Minibinder design against a TenpIN family toxin

The target is the type III toxin-antitoxin system TenpIN family toxin from Actinobacillus, and the sequence shown may be one domain of it.

Target sequence: MLVKILGCDFAIPLHSNIKKGFILGINQETGIKHGLDYLKAICITDKTKYIGDRYYLKERQEFNKINNAQKHIIQEFEKFVKKYIKAVQEQNENILRTNYRNTTLVYYHHLLGITTK

Starting binder sequence: MSPEEVAEAFQEALEEAFENGGDDDEVLVNIPRRVFRAFFGDDDEEDDEIRFFLFSSNGPFQFRFRIVN

Computed backbone of the complex, before any changes:
Amino acid sequence: MLVKILGCDFAIPLHSNIKKGFILGINQETGIKHGLDYLKAICITDKTKYIGDRYYLKERQEFNKINNAQKHIIQEFEKFVKKYIKAVQEQNENILRTNYRNTTLVYYHHLLGITTK
Amino acid sequence: MSPEEVAEAFQEALEEAFENGGDDDEVLVNIPRRVFRAFFGDDDEEDDEIRFFLFSSNGPFQFRFRIVN
Repeated sequence: MLVKILGCDFAIPLHSNIKKGFILGINQETGIKHGLDYLKAICITDKTKYIGDRYYLKERQEFNKINNAQKHIIQEFEKFVKKYIKAVQEQNENILRTNYRNTTLVYYHHLLGITTK
Repeated sequence: MSPEEVAEAFQEALEEAFENGGDDDEVLVNIPRRVFRAFFGDDDEEDDEIRFFLFSSNGPFQFRFRIVN
């Protein structure tokens, strides 16, 4: 059974050079972080019942880290999205321009219950 | 493309991939590069695939976007 976060089945991408998210590793020479990028989450609708176990074993180490931290990631991501919703409702352009720059969450206002005036 | 057209094109690609994903151990979402750049922005690397993690009571599932021209 998929875990809904604020009513949505969110999928979070594995990216390099993330600014907000769950850090899986840091390049020791450059300081560049890679991990789950909360800014680029997408919502999967209506098709979640077709999703089975689709993990390839080639990436076991990263999968284990994410699996072991799943509850933490869900809680942290939920807080991240709640702060986004509050910032949009309050029209806090400083937070939106800095902490949520170029976020994909702008596409999901309908699903997040955000109304614009 | 308007923001609404970008979101619709992206959603259609997702729905098609999940409905057709019965043959492989992994769901591949084929996304035109133009749609990908519009949705995610220009600051991503030139990788051809990006992995996503979706959460369930039995642990995370993953799928990959394949970026096509």

Both the structures and the binding outcomes described here were computed from models; nothing was measured.

Trial 1. The swaps were p.Pro3Ile, near the start of the binder's first helix, and p.Phe52Val, in its second strand. Pro3 made only slight contact with target Tyr107, while Phe52 lay against target Ala11, Ile12, Pro13 and Ile42. The double variant was a poorer predicted binder than the parent sequence, which stayed unchanged. Ile3 now rested properly on Tyr107, and Val52 still reached all of Phe52's neighbors. Elsewhere, however, binder Leu14 lost target Ile42 and binder Phe40 lost target Thr104. Valine is smaller than phenylalanine and probably filled this apolar site less well.

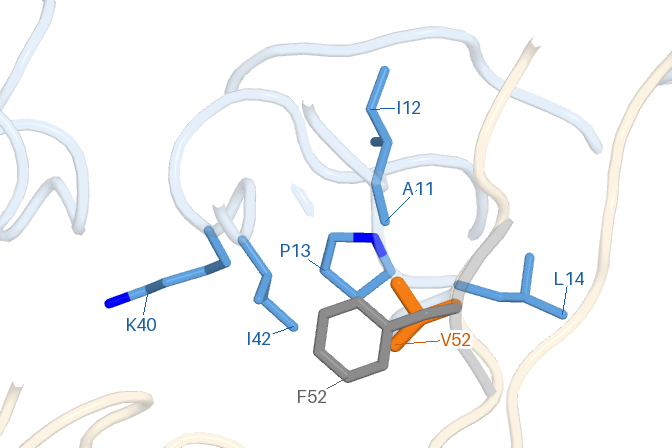
Close-up of p.Phe52Val, with the old side chain in gray, the new one in orange and target residues Ala11, Ile12, Pro13, Leu14, Lys40 and Ile42 in blue. Each close-up shows one of several predicted models, with close polar atoms joined by dashes; the description keeps to bonds found in a majority of the models.

Trial 2. Here p.Val6Ala in the first helix was paired with p.Leu54His in the second strand. Val6 touched target Tyr107 lightly; Leu54 sat against target Leu2, Asp9 and Ala11. The pair was expected to make a weaker binder, so neither swap was kept. Ala6 had no lasting contact with the target, and His54 packed against target Ile44 instead of Leu54's former partners. The neighboring strand suffered too: binder Phe55 lost its backbone pairing with target Val3 and its packing on Ile12, and Ser56 lost Leu2. A polar imidazole is likely a poor stand-in for leucine here, though the alanine may have contributed.

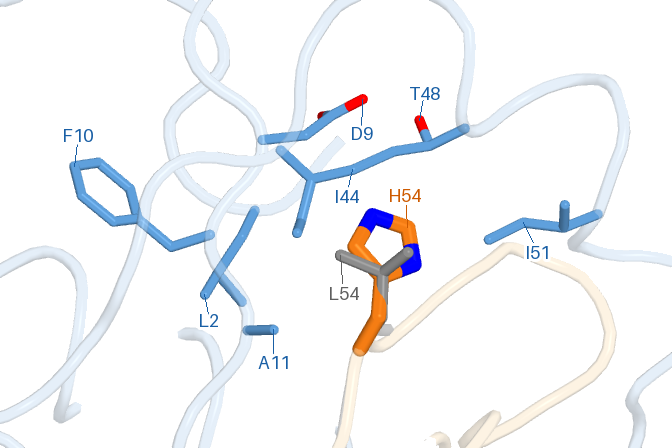
Close-up of p.Leu54His with target residues Leu2, Asp9, Phe10, Ala11, Ile44, Thr48 and Ile51.

Trial 3. Four swaps fell in the binder's second and third strands: p.Phe55Met, p.Ser56Ile, p.Gln62Thr and p.Phe63Trp. Phe55 paired through its backbone with target Val3 and packed on Ile12, Gln70, Ile73 and Ile74. Ser56 rested on target Leu2, with a backbone hydrogen bond to Gln70. Gln62 brushed target Tyr55, and Phe63 covered Ala11, Ile42 and Ile44. Together the swaps were predicted to be severely damaging, and the parent sequence was retained. The model no longer placed the binder reliably, so there are no new contacts to interpret and no way to tell which swap mattered most.

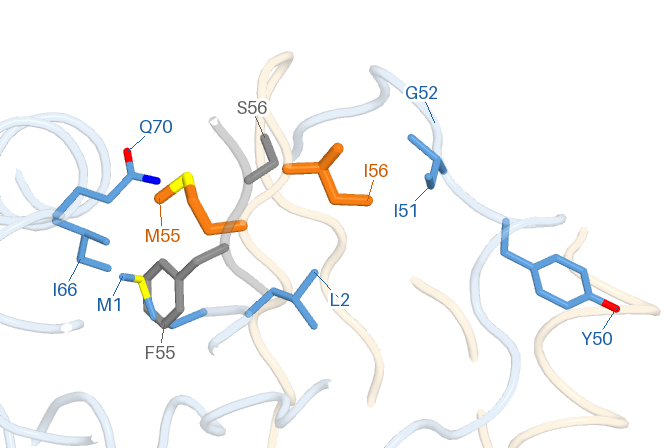
Close-up of p.Phe55Met and p.Ser56Ile with target residues Met1, Leu2, Tyr50, Ile51, Gly52, Ile66 and Gln70.

Trial 4. This set was p.Phe10Trp in the first helix, p.Phe55Val in the second strand, p.Gly59Thr in the following loop and p.Phe63Ile in the third strand. Phe10 packed on target Ile42, and Gly59 lay close to target Asn67 and Gln70 without much contact. Phe55 and Phe63 had the roles described in trial 3. The variant was far inferior by the score, and the parent sequence stood. Trp10 kept Ile42 and Thr59 found target Leu57, but Val55 held only Ile12, its backbone pairing moving from target Val3 to target Phe10. Ile63 retained just a light touch on Ile44 and Ile51. Losing two large aromatic side chains probably thinned the apolar packing, but the shares of the individual swaps are unknown.

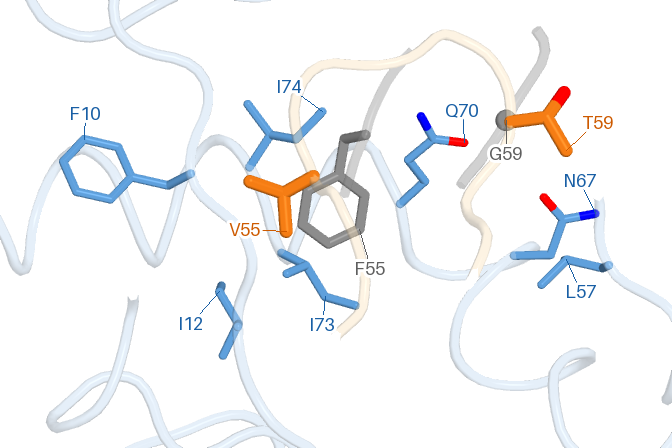
Close-up of p.Phe55Val and p.Gly59Thr with target residues Phe10, Ile12, Leu57, Asn67, Gln70, Ile73 and Ile74.

Trial 5. Both swaps were in binder loops: p.Asp25Glu and p.Glu45Val. Asp25 grazed target Arg54, Tyr55 and Tyr56, and Glu45 grazed Ser16. The pair was predicted to be tolerated, scoring about level with the parent sequence, which was not replaced. Glu25 kept a light contact with Tyr55, and Val45 had no steady partner. Since neither original side chain was doing much, little was probably at stake.

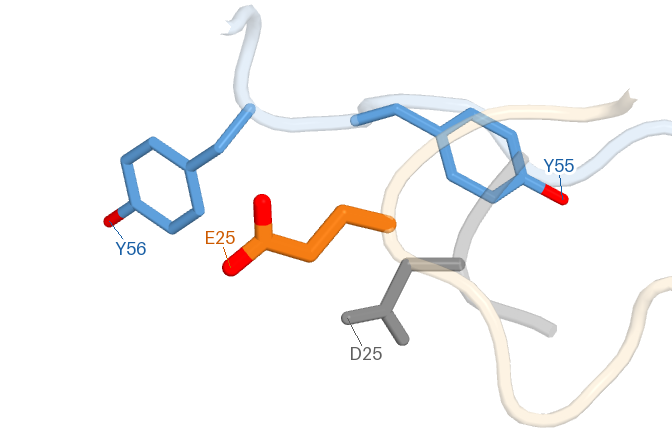
Close-up of p.Asp25Glu with target residues Tyr55 and Tyr56.

Trial 6. The swaps were p.Ala38Asp in the second helix, p.Ile50Leu and p.Phe55Leu in the second strand, and p.Phe65Gly in the third. Ala38 gave a backbone hydrogen bond to target Tyr107, Ile50 packed on Pro13 and His15, and Phe65 lay near Ile42. Phe55 was still the strand residue set against Ile12, Gln70, Ile73 and Ile74. The variant greatly underperformed the parent sequence in silico and was dropped. Its position on the target could not be modelled with confidence, so the contacts give no explanation. Trimming two aromatic side chains and adding a charge are plausible causes, but they were not tested separately.

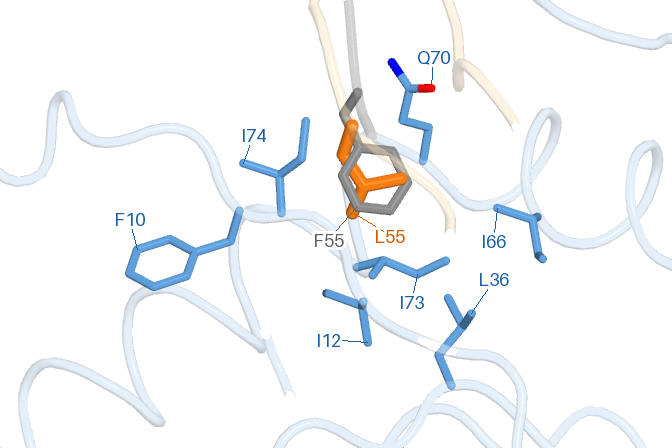
Close-up of p.Phe55Leu with target residues Phe10, Ile12, Leu36, Ile66, Gln70, Ile73 and Ile74.

Trial 7. Two swaps were in the first helix, p.Leu14Lys and p.Gly21Asp, and two in the third strand, p.Phe61Gln and p.Phe65Lys. Leu14 packed on target Ile42 and Ile44, Gly21 sat near Arg54, Phe61 covered Leu2, Ile51 and Gly52, and Phe65 lightly met Ile42. The set was expected to be a much weaker binder, leaving the parent sequence in place. Again the placement was too uncertain to read contacts from. Putting charged or polar groups against isoleucines and leucine is a likely cost, shared in unknown proportions.

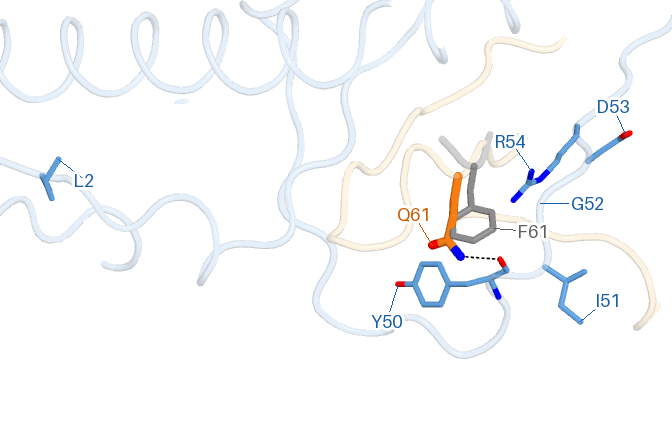
Close-up of p.Phe61Gln with target residues Leu2, Tyr50, Ile51, Gly52, Asp53 and Arg54.

Trial 8. A single swap, p.Gln11Glu, was made in the first helix, where Gln11 hydrogen-bonded to target Thr45. It outperformed the parent sequence in silico, so Glu11 was carried forward. Glu11 formed a salt bridge with target Lys47. Around it, binder Leu14 gained packing on Lys47, Phe18 gained Tyr50, and Glu15 exchanged its packing on Lys47 for a hydrogen bond to Tyr50. Opposite charges offer a simple reason: a negative side chain suits the lysine better than a neutral one. Because nothing else was changed, the predicted gain belongs to this swap.

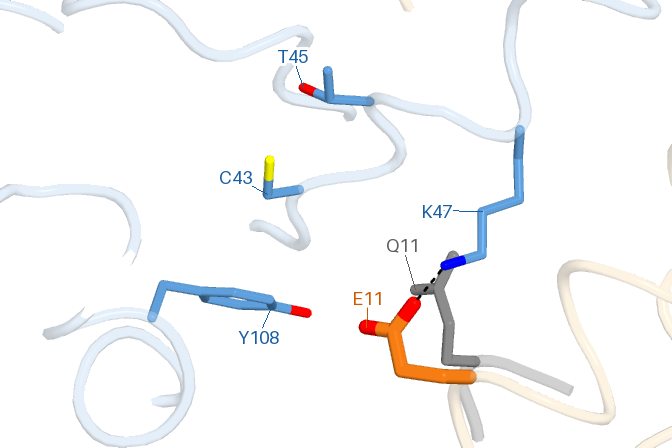
Close-up of p.Gln11Glu with target residues Cys43, Thr45, Lys47 and Tyr108.

Trial 9. On the Glu11 background came p.Glu19Met in the first helix, p.Phe39Tyr in the second, p.Phe52Met in the second strand and p.Phe65Leu in the third. Glu19 packed on target Tyr50; Phe39 on Ile42, Thr104, Tyr107 and Tyr108; Phe52 on Ala11, Ile12, Pro13 and Ile42; and Phe65 on Ile42. The combination was predicted to be highly damaging and was not adopted. Met19 lost the target, Leu65 barely held Ile42, and Met52 kept its neighbors. Tyr39 kept its packing and added a hydrogen bond to Tyr108, yet binder Leu14 came away from Ile44 and Lys47. Weaker apolar packing may be the reason, but the contacts do not fully account for so large a drop.

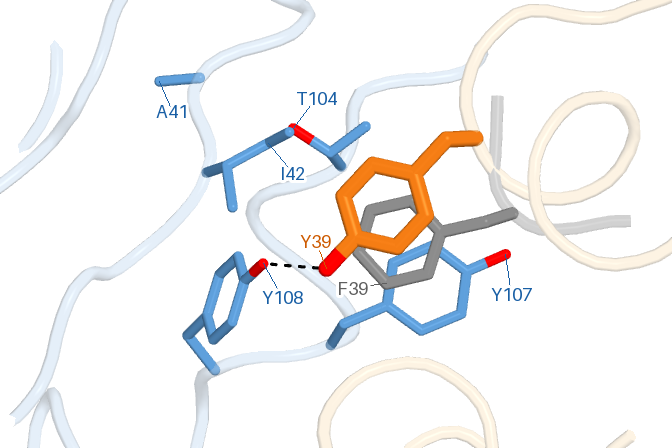
Close-up of p.Phe39Tyr with target residues Ala41, Ile42, Thr104, Tyr107 and Tyr108.

Trial 10. The swaps were p.Pro3Arg and p.Glu19Arg in the first helix, p.Asp43Glu in a loop and p.Phe61Ile in the third strand. Pro3 only skimmed target Tyr107, Glu19 packed on Tyr50, Asp43 made a salt bridge with Lys40, and Phe61 covered Leu2, Ile51 and Tyr55. Together they made a better predicted binder, and all four entered the parent sequence. Arg3 packed on Val106 and Tyr107, Arg19 stayed on Tyr50, and Ile61 settled on Tyr55 and Tyr56. Glu43 had no steady partner in this model, and binder Phe10 and Leu14 lost Ile42 and Ile44. The longer side chain at position 3 may have helped by reaching more of the target, but the credit cannot be divided.

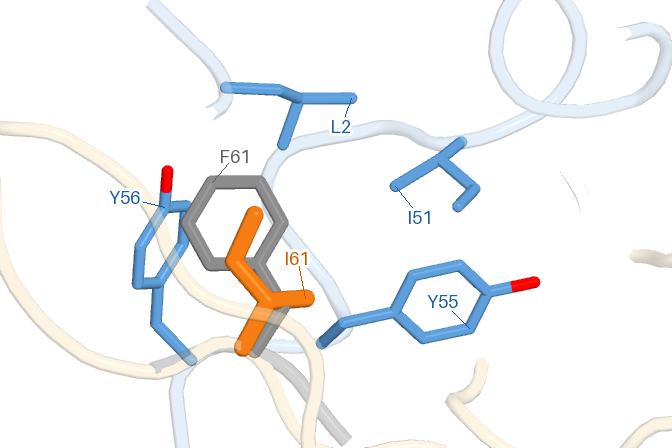
Close-up of p.Phe61Ile with target residues Leu2, Ile51, Tyr55 and Tyr56.

Trial 11. Next came p.Asp44Leu in a loop and p.Gln62Pro in the third strand. Asp44 had no steady target contact, and Gln62 only skimmed target Tyr55 and Arg60. The pair was superior by the score, and both swaps joined the parent sequence. Leu44 packed on His15 and Lys40, while Pro62 packed on Arg60 and Phe63 and made a backbone hydrogen bond to Tyr55. Binder Phe10 and Leu14 regained Ile42 and Ile44, and Glu43 now bridged to Lys40. Against that, Arg51 lost its salt bridge with target Glu62. Two nearly idle positions had gained apolar contact, a probable source of the improvement, though the swaps were not separated.

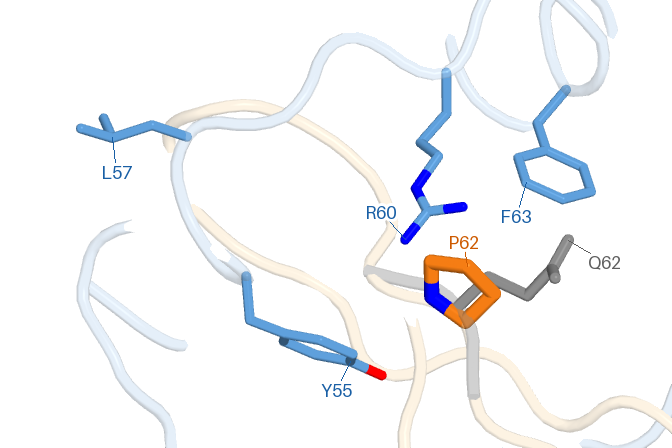
Close-up of p.Gln62Pro with target residues Tyr55, Leu57, Arg60 and Phe63.

Trial 12. Two third-strand swaps followed, p.Pro60Gln and p.Phe65Ile. Pro60 packed on target Ile66 and Asn67, and Phe65 on Ile42. The result was essentially level with the parent sequence, which was kept. Gln60 held the same packing and added hydrogen bonds to Asn67 and Gln70, whereas Ile65 had only a faint contact with Ile42. A polar gain may have offset an apolar loss, but the pair alone cannot show this.

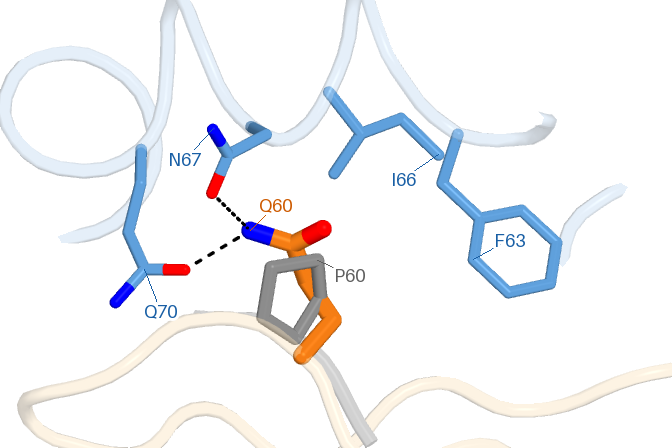
Close-up of p.Pro60Gln with target residues Phe63, Ile66, Asn67 and Gln70.

Trial 13. This trial joined p.Arg19Lys in the first helix to p.Pro60Val in the third strand. Arg19 packed on target Tyr50, and Pro60 on Ile66 and Asn67. The double variant was inferior by the score, and the parent sequence held. Lys19 still packed on Tyr50, but Val60 moved to Phe63 and Gln70. Nearby, binder Phe55 switched its backbone pairing from target Val3 to Phe10, Ser56 lost Leu2, and Ser57 lost its backbone pairing with Met1. The disturbed strand contacts probably matter more than the conservative change at 19, though that remains an inference.

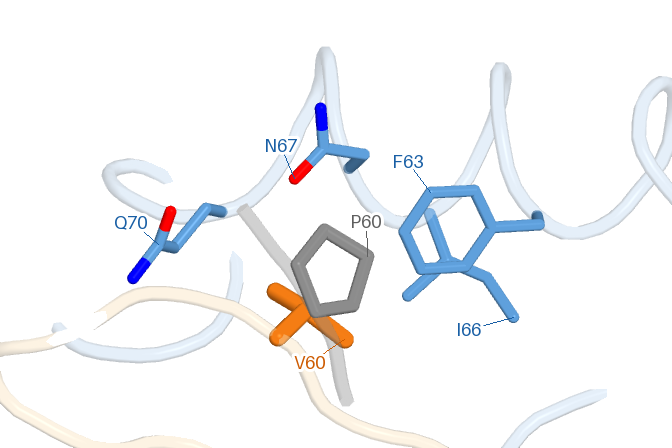
Close-up of p.Pro60Val with target residues Phe63, Ile66, Asn67 and Gln70.

Trial 14. The swaps were p.Glu15Lys in the first helix and p.Phe65Trp in the third strand. Glu15 packed on target Tyr50 and hydrogen-bonded to it; Phe65 packed on Ile42. The pair was predicted to be strongly damaging and went no further. Lys15 turned to target Asp46, and Trp65 kept Ile42. Binder Glu11 lost its salt bridge with Lys47, and Leu14 lost its packing there. A positive charge at 15, close to target Lys47, is a likely problem, although Trp65 was never tested alone.

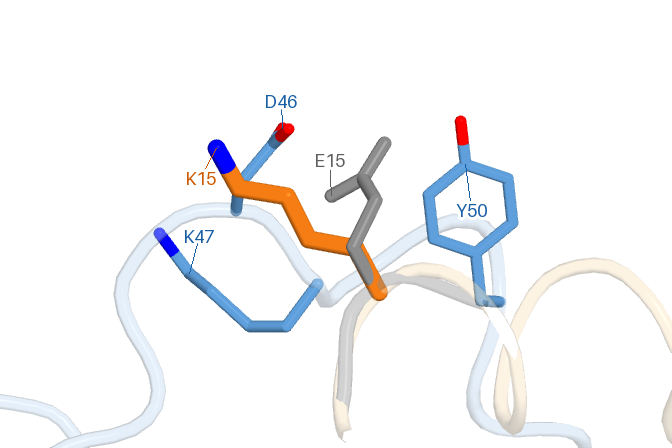
Close-up of p.Glu15Lys with target residues Asp46, Lys47 and Tyr50.

Trial 15. Here p.Glu15Asp was combined with p.Arg51Glu in the second strand. Glu15 had its hydrogen bond and packing on target Tyr50, and Arg51 paired through its backbone with Leu14 while packing on Phe63. The pair was a poorer predicted binder, so the parent sequence remained. Asp15 made a salt bridge with Lys47 but gave up Tyr50. Glu51 kept the backbone pairing and bridged to target Arg60, but lost Phe63. New salt bridges evidently did not make up for the lost packing in the model.

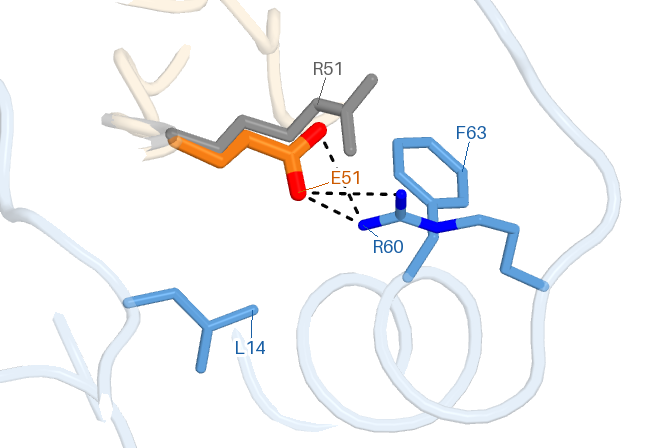
Close-up of p.Arg51Glu with target residues Leu14, Arg60 and Phe63.

Trial 16. The set was p.Arg19Tyr in the first helix, p.Glu43Lys in a loop, and p.Phe52Tyr and p.Phe55Tyr in the second strand. Arg19 packed on target Tyr50. Glu43 bridged to Lys40 and hydrogen-bonded to Asn102. Phe52 and Phe55 filled their apolar sites, around Ile12 and Ile42 and around Ile12, Ile73 and Ile74. The variant was expected to be a far weaker binder, and none of it was kept. The binder shifted on the target: Tyr19 and Lys43 lost steady contact, Tyr55 was left with only Leu2, and Tyr52 gained a hydrogen bond to the backbone of Lys40 but lost Ile12. Added hydroxyls in apolar sites and a lysine facing Lys40 are both plausible causes.

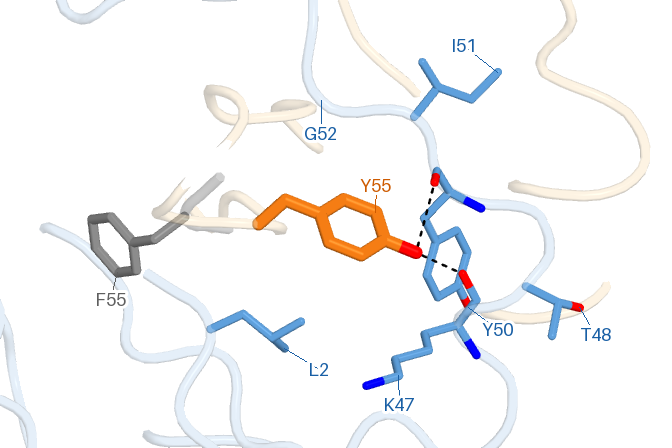
Close-up of p.Phe55Tyr, the old binder laid onto the new pose, with target residues Leu2, Lys47, Thr48, Tyr50, Ile51 and Gly52.

Trial 17. Four swaps were spread across the binder: p.Phe10Ile in the first helix, p.Ala38Met in the second, p.Phe53Asp in the second strand and p.Ile61Glu in the third. Phe10 packed on target Ile42, and Ala38 lightly met Tyr107. Phe53 paired through its backbone with Ile12 and packed on Leu14, Phe63 and Ile66, while Ile61 packed on Tyr55 and Tyr56. The set was vastly inferior by the score, and the parent sequence was retained. The binder again moved. Ile10 lost the target, Asp53 kept only a backbone pairing, now with Met1, and Glu61 formed a salt bridge with Arg54. An acidic side chain is a poor match for Phe53's apolar surroundings, which probably contributed.

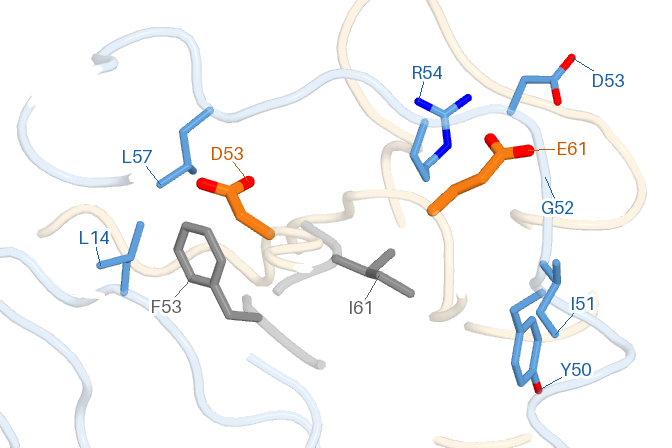
Close-up of p.Phe53Asp and p.Ile61Glu with target residues Leu14, Tyr50, Ile51, Gly52, Asp53, Arg54 and Leu57.

Trial 18. The swaps were p.Glu15Leu in the first helix and p.Phe52Tyr in the second strand. Glu15 hydrogen-bonded to and packed on target Tyr50; Phe52 lay against Ala11, Ile12, Pro13 and Ile42. The pair greatly underperformed the parent sequence in silico and was rejected. Leu15 packed on Lys47 and Tyr50 but could not hydrogen-bond through its side chain, and Tyr52 kept only Pro13. Binder Glu11 also lost its salt bridge with Lys47. Tyrosine's added polar group probably fits this apolar site badly, though Leu15 may share the blame.

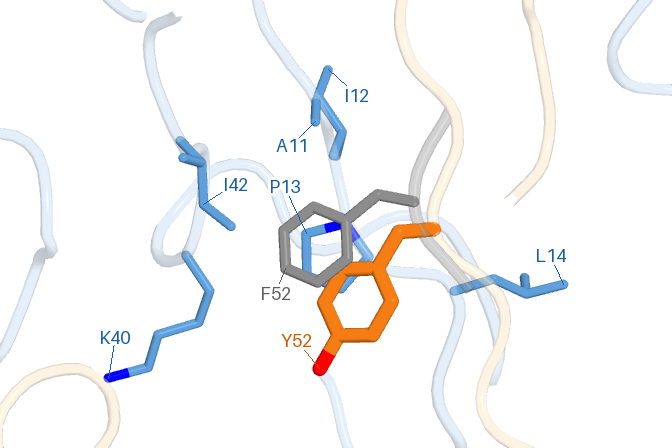
Close-up of p.Phe52Tyr with target residues Ala11, Ile12, Pro13, Leu14, Lys40 and Ile42.

The overall best was therefore the parent sequence established in trial 11, carrying Arg3, Glu11, Arg19, Glu43, Leu44, Ile61 and Pro62. It is predicted to bind far more strongly than the starting design.

Final binder sequence: MSREEVAEAFEEALEEAFRNGGDDDEVLVNIPRRVFRAFFGDELEEDDEIRFFLFSSNGPIPFRFRIVN

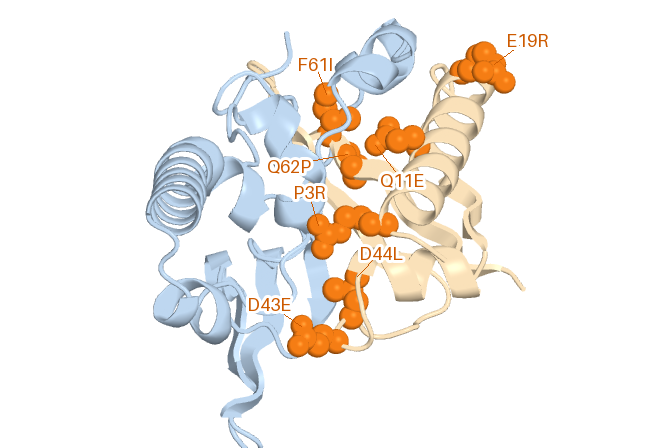
The whole final complex, with the target in pale blue, the binder in pale orange and the side chains that differ from the start as orange spheres.

What the predictions favor for this target is a broad apolar core with charges matched around it. Binder Phe52, Phe53 and Phe55 carry the core from the second strand, against target residues such as Ile12, Pro13, Leu14, Ile42, Ile66 and Ile73. Every replacement tried there came with a worse score, whether smaller, polar or acidic, though always alongside other swaps. Phe10, Leu14 and Phe63 appear to need apolar side chains for Ile42 and Ile44, with the same caveat. Position 61 accepted isoleucine within a favorable set, while glutamine and glutamate appeared only in poor ones.

On the first helix, Glu11 facing target Lys47 is the best-supported choice, having been tested alone. Glu15 is worth keeping for Tyr50: aspartate, lysine and leucine all accompanied losses. Arg3 beside Val106 and Tyr107, Glu43 opposite Lys40, Leu44 on His15 and Lys40, and Pro62 near Arg60 and Phe63 are favored too, but only as parts of successful sets. Positions 25 and 45 look permissive, and position 60 accepted glutamine but not clearly valine. The main things to avoid are polar or charged groups in the aromatic core, positive charge near Lys40 or Lys47, and trading packing for an isolated new hydrogen bond or salt bridge.